The target is Sjogrens syndrome scleroderma autoantigen 1, from unclassified Candidatus Hadarchaeia.

Target sequence: MEEKDVKKMAELLLAGGKMLSQHCQICKSPLFEFKGKIICPIHGEKTKAEPETKKLELPHAEIEHILSEKLASLAEELRGENKKDEMNRILNLMKSILDLLEKLKTGQ

Starting antibody Fv, numbered sequentially along each chain (H: heavy, L: light, target residues unprefixed): VH: EVKLDETGGGLVQPGRPMKLSCVASGFTLEYISMNWVRQSPEKGLEWVAQIKSESQGGETYYSDSVKGRFTISRDDSKSSVYLQMNNLRVEDMGIYYCTGGGIFSSYWGQGTSVTVSS VL: DVVMTQTPLSLPVSLGDQASISCRSSQSLFPFLFLLFFRWYLQKPGQSPKVLIYKASDRASGVPDRFSGSGSGTDFTLKISRVEAEDLGVYFCSQNLQRPVTFGGGTKLEIK

All complexes described here are computer models, so every binding outcome is a prediction rather than a measurement.

## Mutant 1: CDR-H3 and CDR-L3

Problem: What do H:Ile103Leu and L:Leu97Phe do to the starting design?

Solution: They are expected to enhance affinity, and this mutant becomes the parent sequence. H:Leu103 keeps isoleucine's backbone hydrogen bond to Ser68 and its packing against Leu71, while adding a backbone bond to Glu64 and contact with Leu101. Branching farther from the backbone may suit this hydrophobic patch. L:Phe97 engages Arg79 as leucine did, though its contribution cannot be separated.

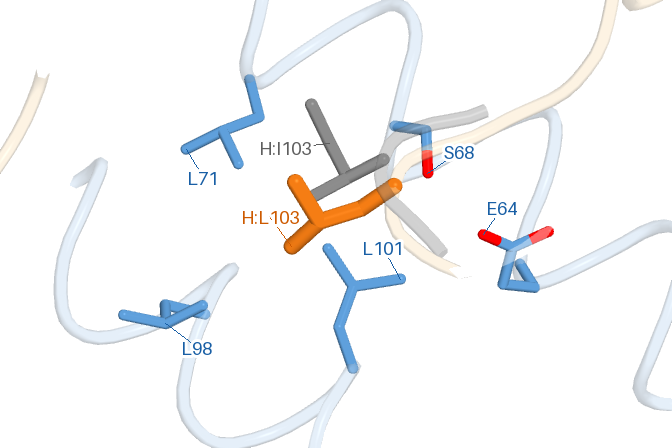
H:Ile103Leu near Glu64, Ser68, Leu71 and Leu101, with the old side chain gray, the new one orange and target residues blue. The close-ups each come from a single predicted structure, whose polar contacts are dashed; the text follows the consensus of the predictions, so the two can differ.

## Mutant 2: CDR-L1 and CDR-L3

Problem: How does the new parent sequence respond to L:Leu36Trp and L:Phe97His?

Solution: The pair is expected to reduce affinity sharply, and no reliable complex emerges. In the parent, L:Leu36 touches Leu98 and L:Phe97 lies against Arg79. Tryptophan may crowd the first site, or polar histidine may suit the second poorly.

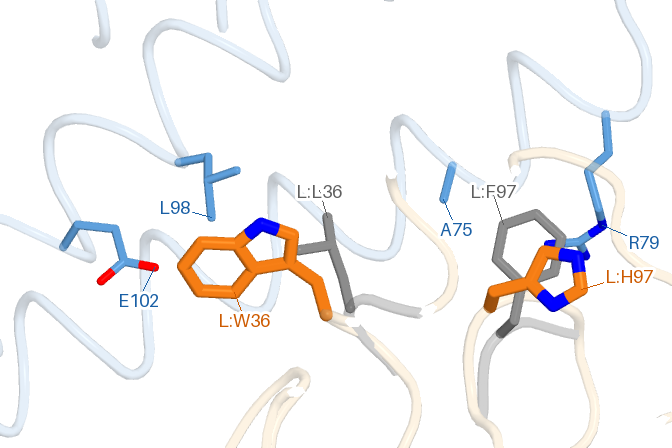
L:Leu36Trp and L:Phe97His overlaid on the parent pose, near Ala75, Arg79, Leu98 and Glu102.

## Mutant 3: Two heavy-chain tyrosines

Problem: What follows from H:Tyr31Trp with H:Tyr107Asp?

Solution: These mutations are expected to reduce affinity greatly, leaving the binding mode uncertain. H:Tyr31 rests on Glu62 and Ile66, where tryptophan would need more room. H:Tyr107 both packs against and hydrogen-bonds to His65, and aspartate has no ring to reproduce that packing.

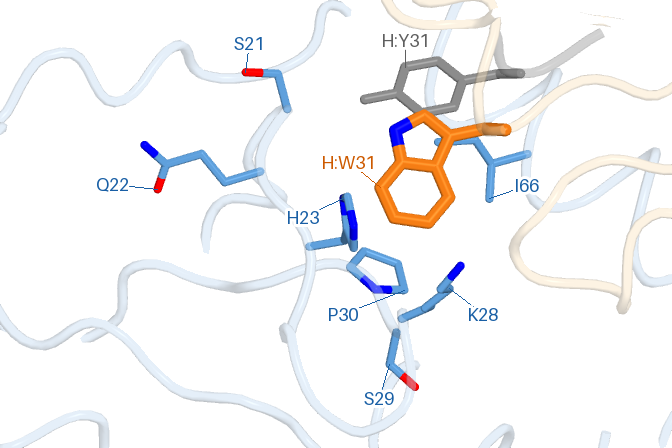
H:Tyr31Trp with Ser21, His23, Ile66 and nearby target residues.

## Mutant 4: A charge and a larger ring

Problem: What is the effect of H:Ser105Lys and L:Phe30Trp?

Solution: The mutant is expected to reduce affinity. H:Lys105 turns serine's hydrogen bond with Glu64 into a salt bridge, and L:Trp30 retains Leu78 and Met87. However, H:Leu103 and H:Phe104 both lose their backbone bonds to Glu64, and H:Leu103 leaves Leu101. The salt bridge probably cannot repay this disturbance of CDR-H3.

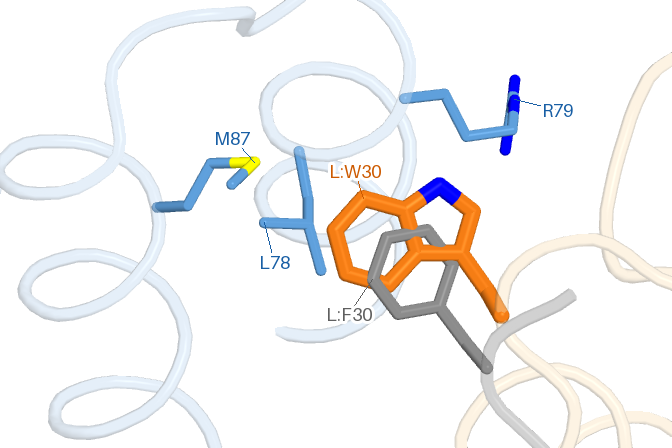
L:Phe30Trp beside Leu78, Arg79 and Met87.

## Mutant 5: Three aromatic positions

Problem: How do H:Tyr107Phe, L:Phe30Ile and L:Phe32Ser fare together?

Solution: They are expected to reduce affinity substantially, with no dependable model of the complex. H:Phe107 lacks the hydroxyl that bonds to His65. The light chain also gives up rings that cover Leu78 and Met87 (L:Phe30) and Leu98 (L:Phe32), so both polar and hydrophobic contacts may suffer.

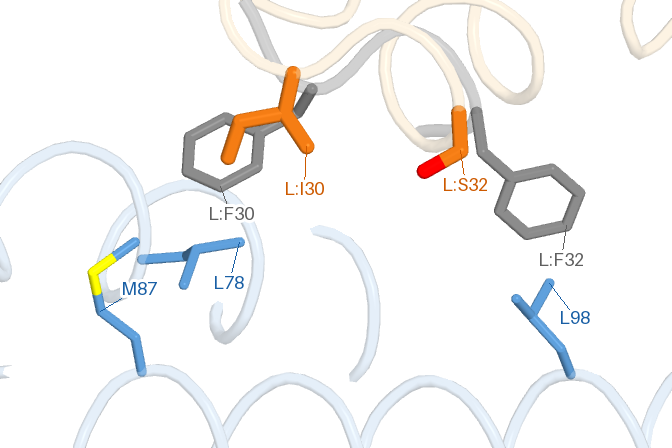
L:Phe30Ile and L:Phe32Ser near Leu78, Met87 and Leu98.

## Mutant 6: CDR-H1 and CDR-L1

Problem: What happens with H:Ile32Phe and L:Phe30Tyr?

Solution: This combination is expected to reduce affinity markedly, and the antibody finds no convincing placement. H:Ile32 sits against His65, where a ring could be too bulky. L:Tyr30 would bring a polar hydroxyl toward the greasy Leu78 and Met87.

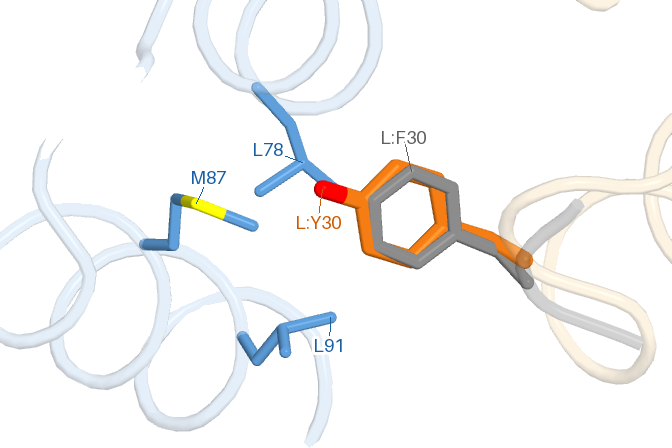
L:Phe30Tyr with Leu78, Met87 and Leu91.

## Mutant 7: CDR-H1 and CDR-H3

Problem: Where do H:Ser33Trp and H:Leu103Met take the design?

Solution: Together they are expected to reduce affinity steeply. H:Met103 preserves leucine's contacts, so suspicion falls on H:Trp33, which trades serine's backbone and side-chain hydrogen bonds to Glu69 for packing on Glu69, Ala72 and Ser73. Its bulk may displace its neighbors, since H:Lys52 loses a salt bridge to Glu69 and H:Gln56 a hydrogen bond to Ser73.

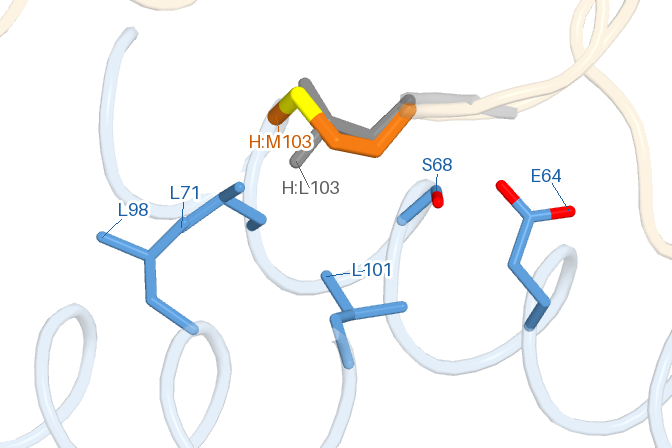
H:Leu103Met among Glu64, Ser68, Leu71, Leu98 and Leu101.

## Mutant 8: Two hydroxyl groups

Problem: What comes of H:Phe104Tyr plus L:Arg99Ser?

Solution: The pair is expected to reduce affinity heavily, and the pose becomes unreliable. Serine cannot make L:Arg99's salt bridge to Glu76. H:Phe104 nestles against Leu101, Glu102 and Lys105, and whether an added hydroxyl fits there remains unresolved.

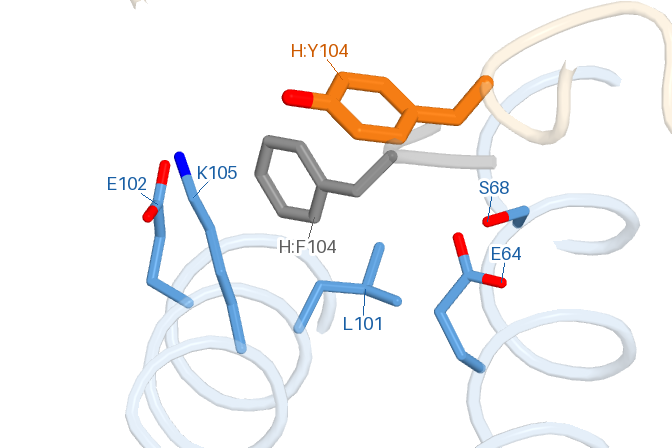
H:Phe104Tyr superimposed on the parent pose, near Glu64, Leu101, Glu102 and Lys105.

## Mutant 9: Amides in CDR-H1

Problem: How do H:Glu30Gln and H:Ser33Asn affect binding?

Solution: They are expected to reduce affinity. Neither residue at H:30 makes lasting target contact. H:Asn33 touches Glu69 without serine's hydrogen bonds, while H:Lys52 loses its Glu69 salt bridge and H:Tyr31 leaves Glu62. A polar amide left without a bond to the target may be costly here.

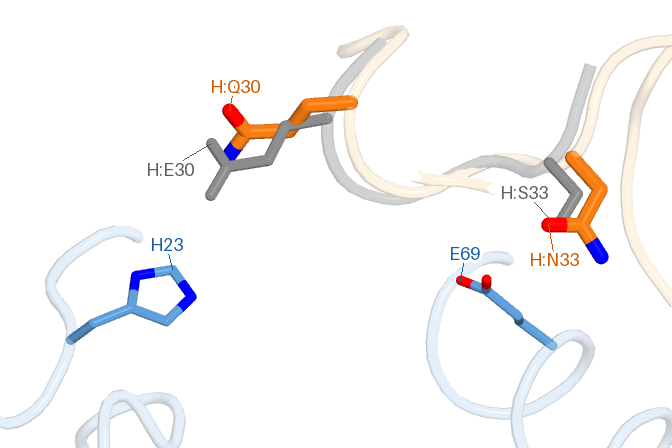
H:Ser33Asn and H:Glu30Gln with His23 and Glu69.

## Mutant 10: Three loops

Problem: What results from H:Gly102Thr, L:Phe30Leu and L:Phe97Leu?

Solution: The trio is expected to reduce affinity drastically, with no trustworthy pose. H:Gly102 only grazes Glu64, His65 and Ser68, but there may be no space for a side chain. The leucines offer less surface than the rings at Leu78, Met87 and Arg79.

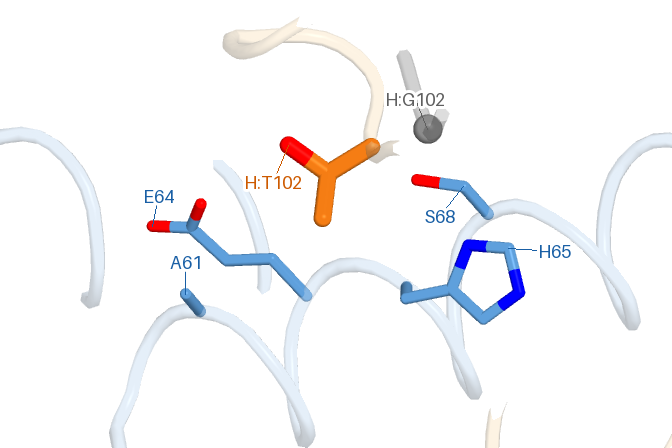
H:Gly102Thr near Ala61, Glu64, His65 and Ser68.

## Mutant 11: The third loop of each chain

Problem: What if the only mutations are H:Tyr107Phe and L:Phe97Leu?

Solution: They are expected to reduce affinity severely, and the complex is again ill-defined. Leucine at L:97 engages Arg79 in the starting design, so losing the H:Tyr107 hydrogen bond to His65 seems the likelier cause, although neither mutation is tested alone.

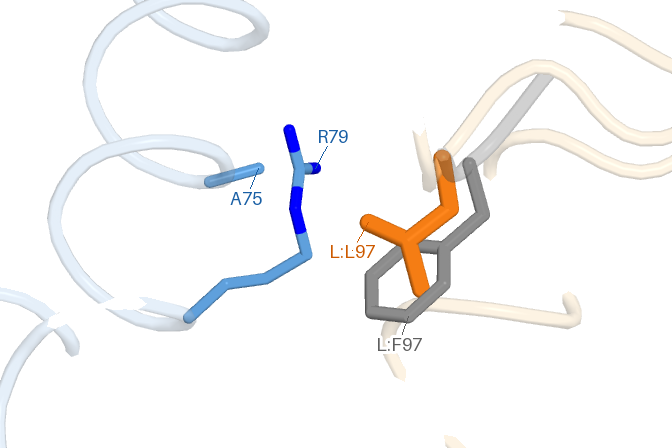
L:Phe97Leu beside Ala75 and Arg79.

## Mutant 12: CDR-H1 and CDR-H2

Problem: How does the parent sequence fare with H:Ser33Val and H:Gln56Glu?

Solution: This mutant is expected to enhance affinity and becomes the new parent sequence. H:Glu56 keeps glutamine's contacts with Glu69 and Ser73 and adds a salt bridge to Lys70, a plausible source of the gain. Compact H:Val33 packs against Glu69 in place of serine's hydrogen bonds. H:Lys52 exchanges its Glu69 salt bridge for a bond to Ser73, and H:Ser53 gains a backbone bond to Glu69.

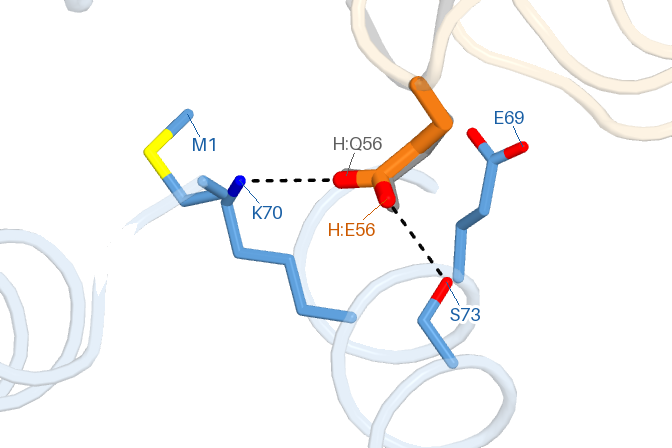
H:Gln56Glu with Glu69, Lys70 and Ser73.

## Mutant 13: Moving charges

Problem: What do H:Lys52Leu, H:Phe104Arg and L:Phe34Glu bring?

Solution: They are expected to reduce affinity sharply, and no credible arrangement appears. Leucine cannot replace H:Lys52's bonds to Ser73 and Glu76. H:Arg104 puts a positive charge where a ring lies against Leu101, Glu102 and Lys105. L:Phe34 has no persistent target contact, so its role is unclear.

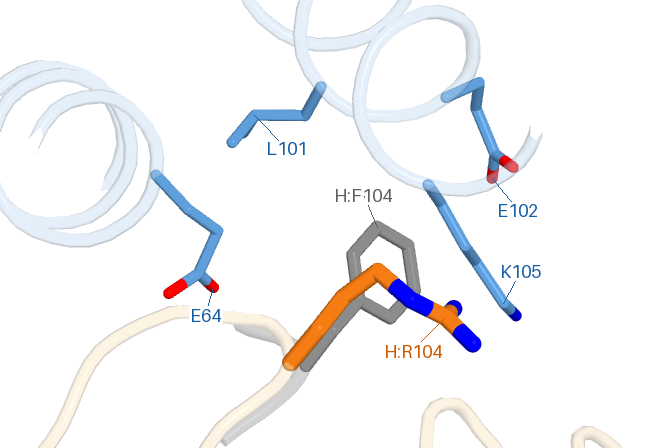
H:Phe104Arg placed on the parent pose, near Glu64, Leu101, Glu102 and Lys105.

## Mutant 14: Longer side chains

Problem: What is the outcome of H:Val33Leu, H:Ser53Lys and L:Phe97Met?

Solution: The set is expected to reduce affinity greatly. H:Lys53 replaces serine's hydrogen bonds to Glu69 with a salt bridge, but H:Glu56 loses Lys70 and H:Lys52 loses Ser73. H:Leu33 and L:Met97 merely brush Glu69 and Arg79, respectively. Extra hydrophobic contacts from CDR-L1 apparently do not compensate.

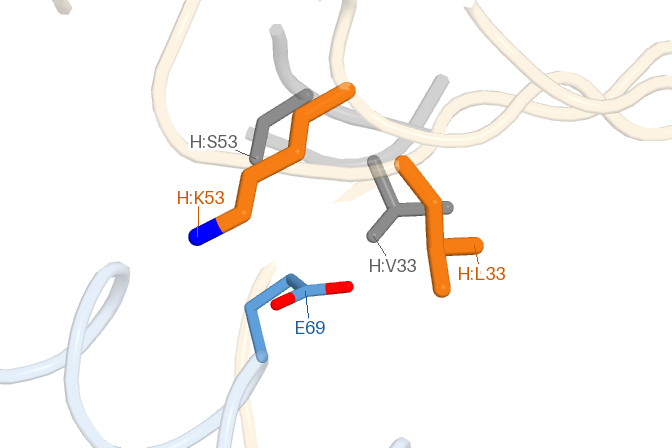
H:Ser53Lys and H:Val33Leu around Glu69.

## Mutant 15: Replacing two hydroxyls

Problem: How do H:Tyr31Phe and H:Ser53Arg play out?

Solution: These mutations are expected to reduce affinity substantially. H:Phe31 keeps Leu58, Glu62 and Ile66 but loses His23. H:Arg53 lies against Glu69 without serine's hydrogen bonds, and the links from H:Glu56 to Lys70 and H:Lys52 to Ser73 vanish again. A long, positive residue at H:53 seems to disrupt this network.

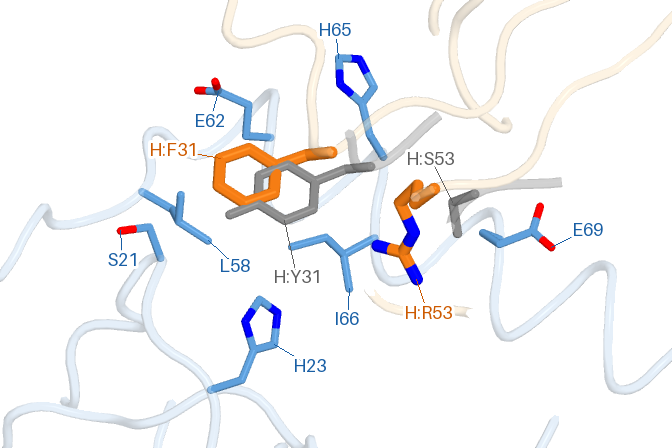
H:Tyr31Phe and H:Ser53Arg with His23, Leu58, Glu62, Ile66 and Glu69.

## Mutant 16: A glycine and a phenylalanine

Problem: What changes with H:Gly101Lys and L:Phe30Leu?

Solution: The mutant is expected to reduce affinity markedly, and its pose is unresolved. H:Gly101 just skims His65, and lysine may crowd that spot or alter the loop's shape. L:Leu30 also removes the ring covering Leu78 and Met87.

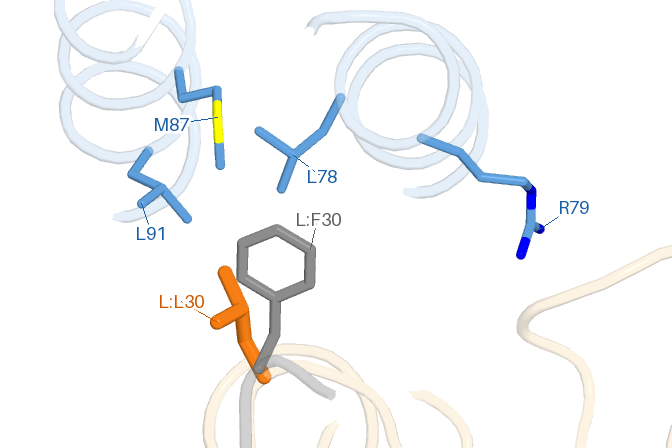
L:Phe30Leu near Leu78, Arg79, Met87 and Leu91.

## Mutant 17: The first loop of each chain

Problem: What do H:Val33Ser, H:Met34Ile and L:Phe34Leu do together?

Solution: They are expected to enhance affinity, making this the parent sequence. H:Ser33 restores its backbone and side-chain hydrogen bonds to Glu69, now alongside H:Glu56. Neither residue 34 steadily touches the target before or after, so any effect is probably indirect, through loop shape. H:Phe27 regains contact with His65, and L:Phe30 shifts from Met87 to Arg79.

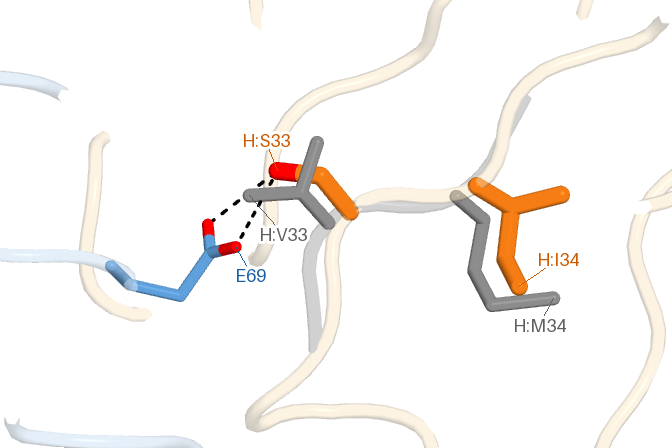
H:Val33Ser and H:Met34Ile with Glu69.

## Mutant 18: Opposite charges

Problem: What follows from H:Leu103Arg and L:Phe97Asp?

Solution: The pair is expected to reduce affinity severely, with no well-supported complex. Arginine would push a charge toward Leu71 and Leu101, where H:Leu103 packs. Aspartate could in principle pair with Arg79, but it gives up the ring resting against that residue.

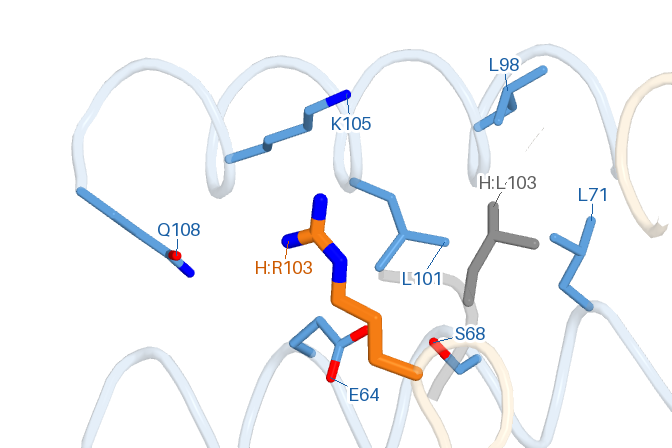
H:Leu103Arg overlaid on the parent pose, near Glu64, Ser68, Leu71 and Leu101.

## What the target wants

Mutant 17 is the best design overall, carrying H:Met34Ile, H:Gln56Glu, H:Ile103Leu, L:Phe34Leu and L:Leu97Phe. It is predicted to bind far better than the start, with moderate confidence in the modeled interface.

Final sequence: VH: EVKLDETGGGLVQPGRPMKLSCVASGFTLEYISINWVRQSPEKGLEWVAQIKSESEGGETYYSDSVKGRFTISRDDSKSSVYLQMNNLRVEDMGIYYCTGGGLFSSYWGQGTSVTVSS VL: DVVMTQTPLSLPVSLGDQASISCRSSQSLFPFLLLLFFRWYLQKPGQSPKVLIYKASDRASGVPDRFSGSGSGTDFTLKISRVEAEDLGVYFCSQNFQRPVTFGGGTKLEIK

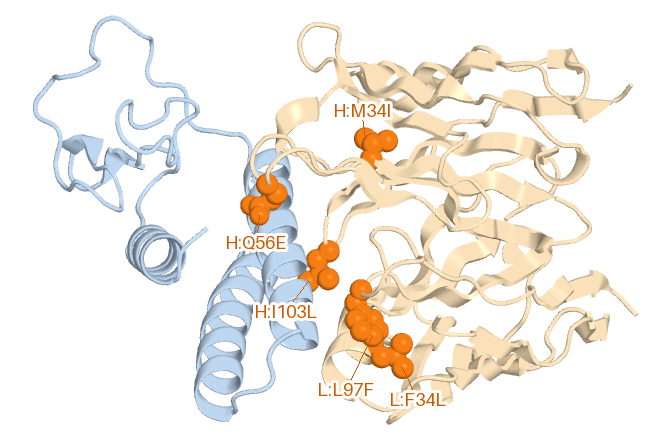
The final complex, with the target pale blue, the binder pale orange and side chains that differ from the start as orange spheres.

The predictions favor hydrophobic side chains against the target's leucines: H:Leu103 on Leu71 and Leu101, H:Phe104 on Leu101, and nonpolar CDR-L1 residues over Leu78, Leu91 and Leu98. They also favor rings at L:30 and L:97 beside Arg79, and tyrosines at H:31 on Ile66 and H:107 on His65.

Along the polar stretch of helix, the models prefer small hydrogen-bonding serines at H:33 and H:53 for Glu69 and at H:105 for Glu64, though valine is tolerated at H:33. Complementary charges complete the interface, with H:Glu56 at Lys70, and H:Lys52 and L:Arg99 at Glu76.

Because mutations always come in groups, individual preferences remain inferences. Still, the predictions argue against bulk near Glu69, side chains at H:Gly101 and H:Gly102, charges on the leucine patch, and new salt bridges that cost their neighbors' bonds.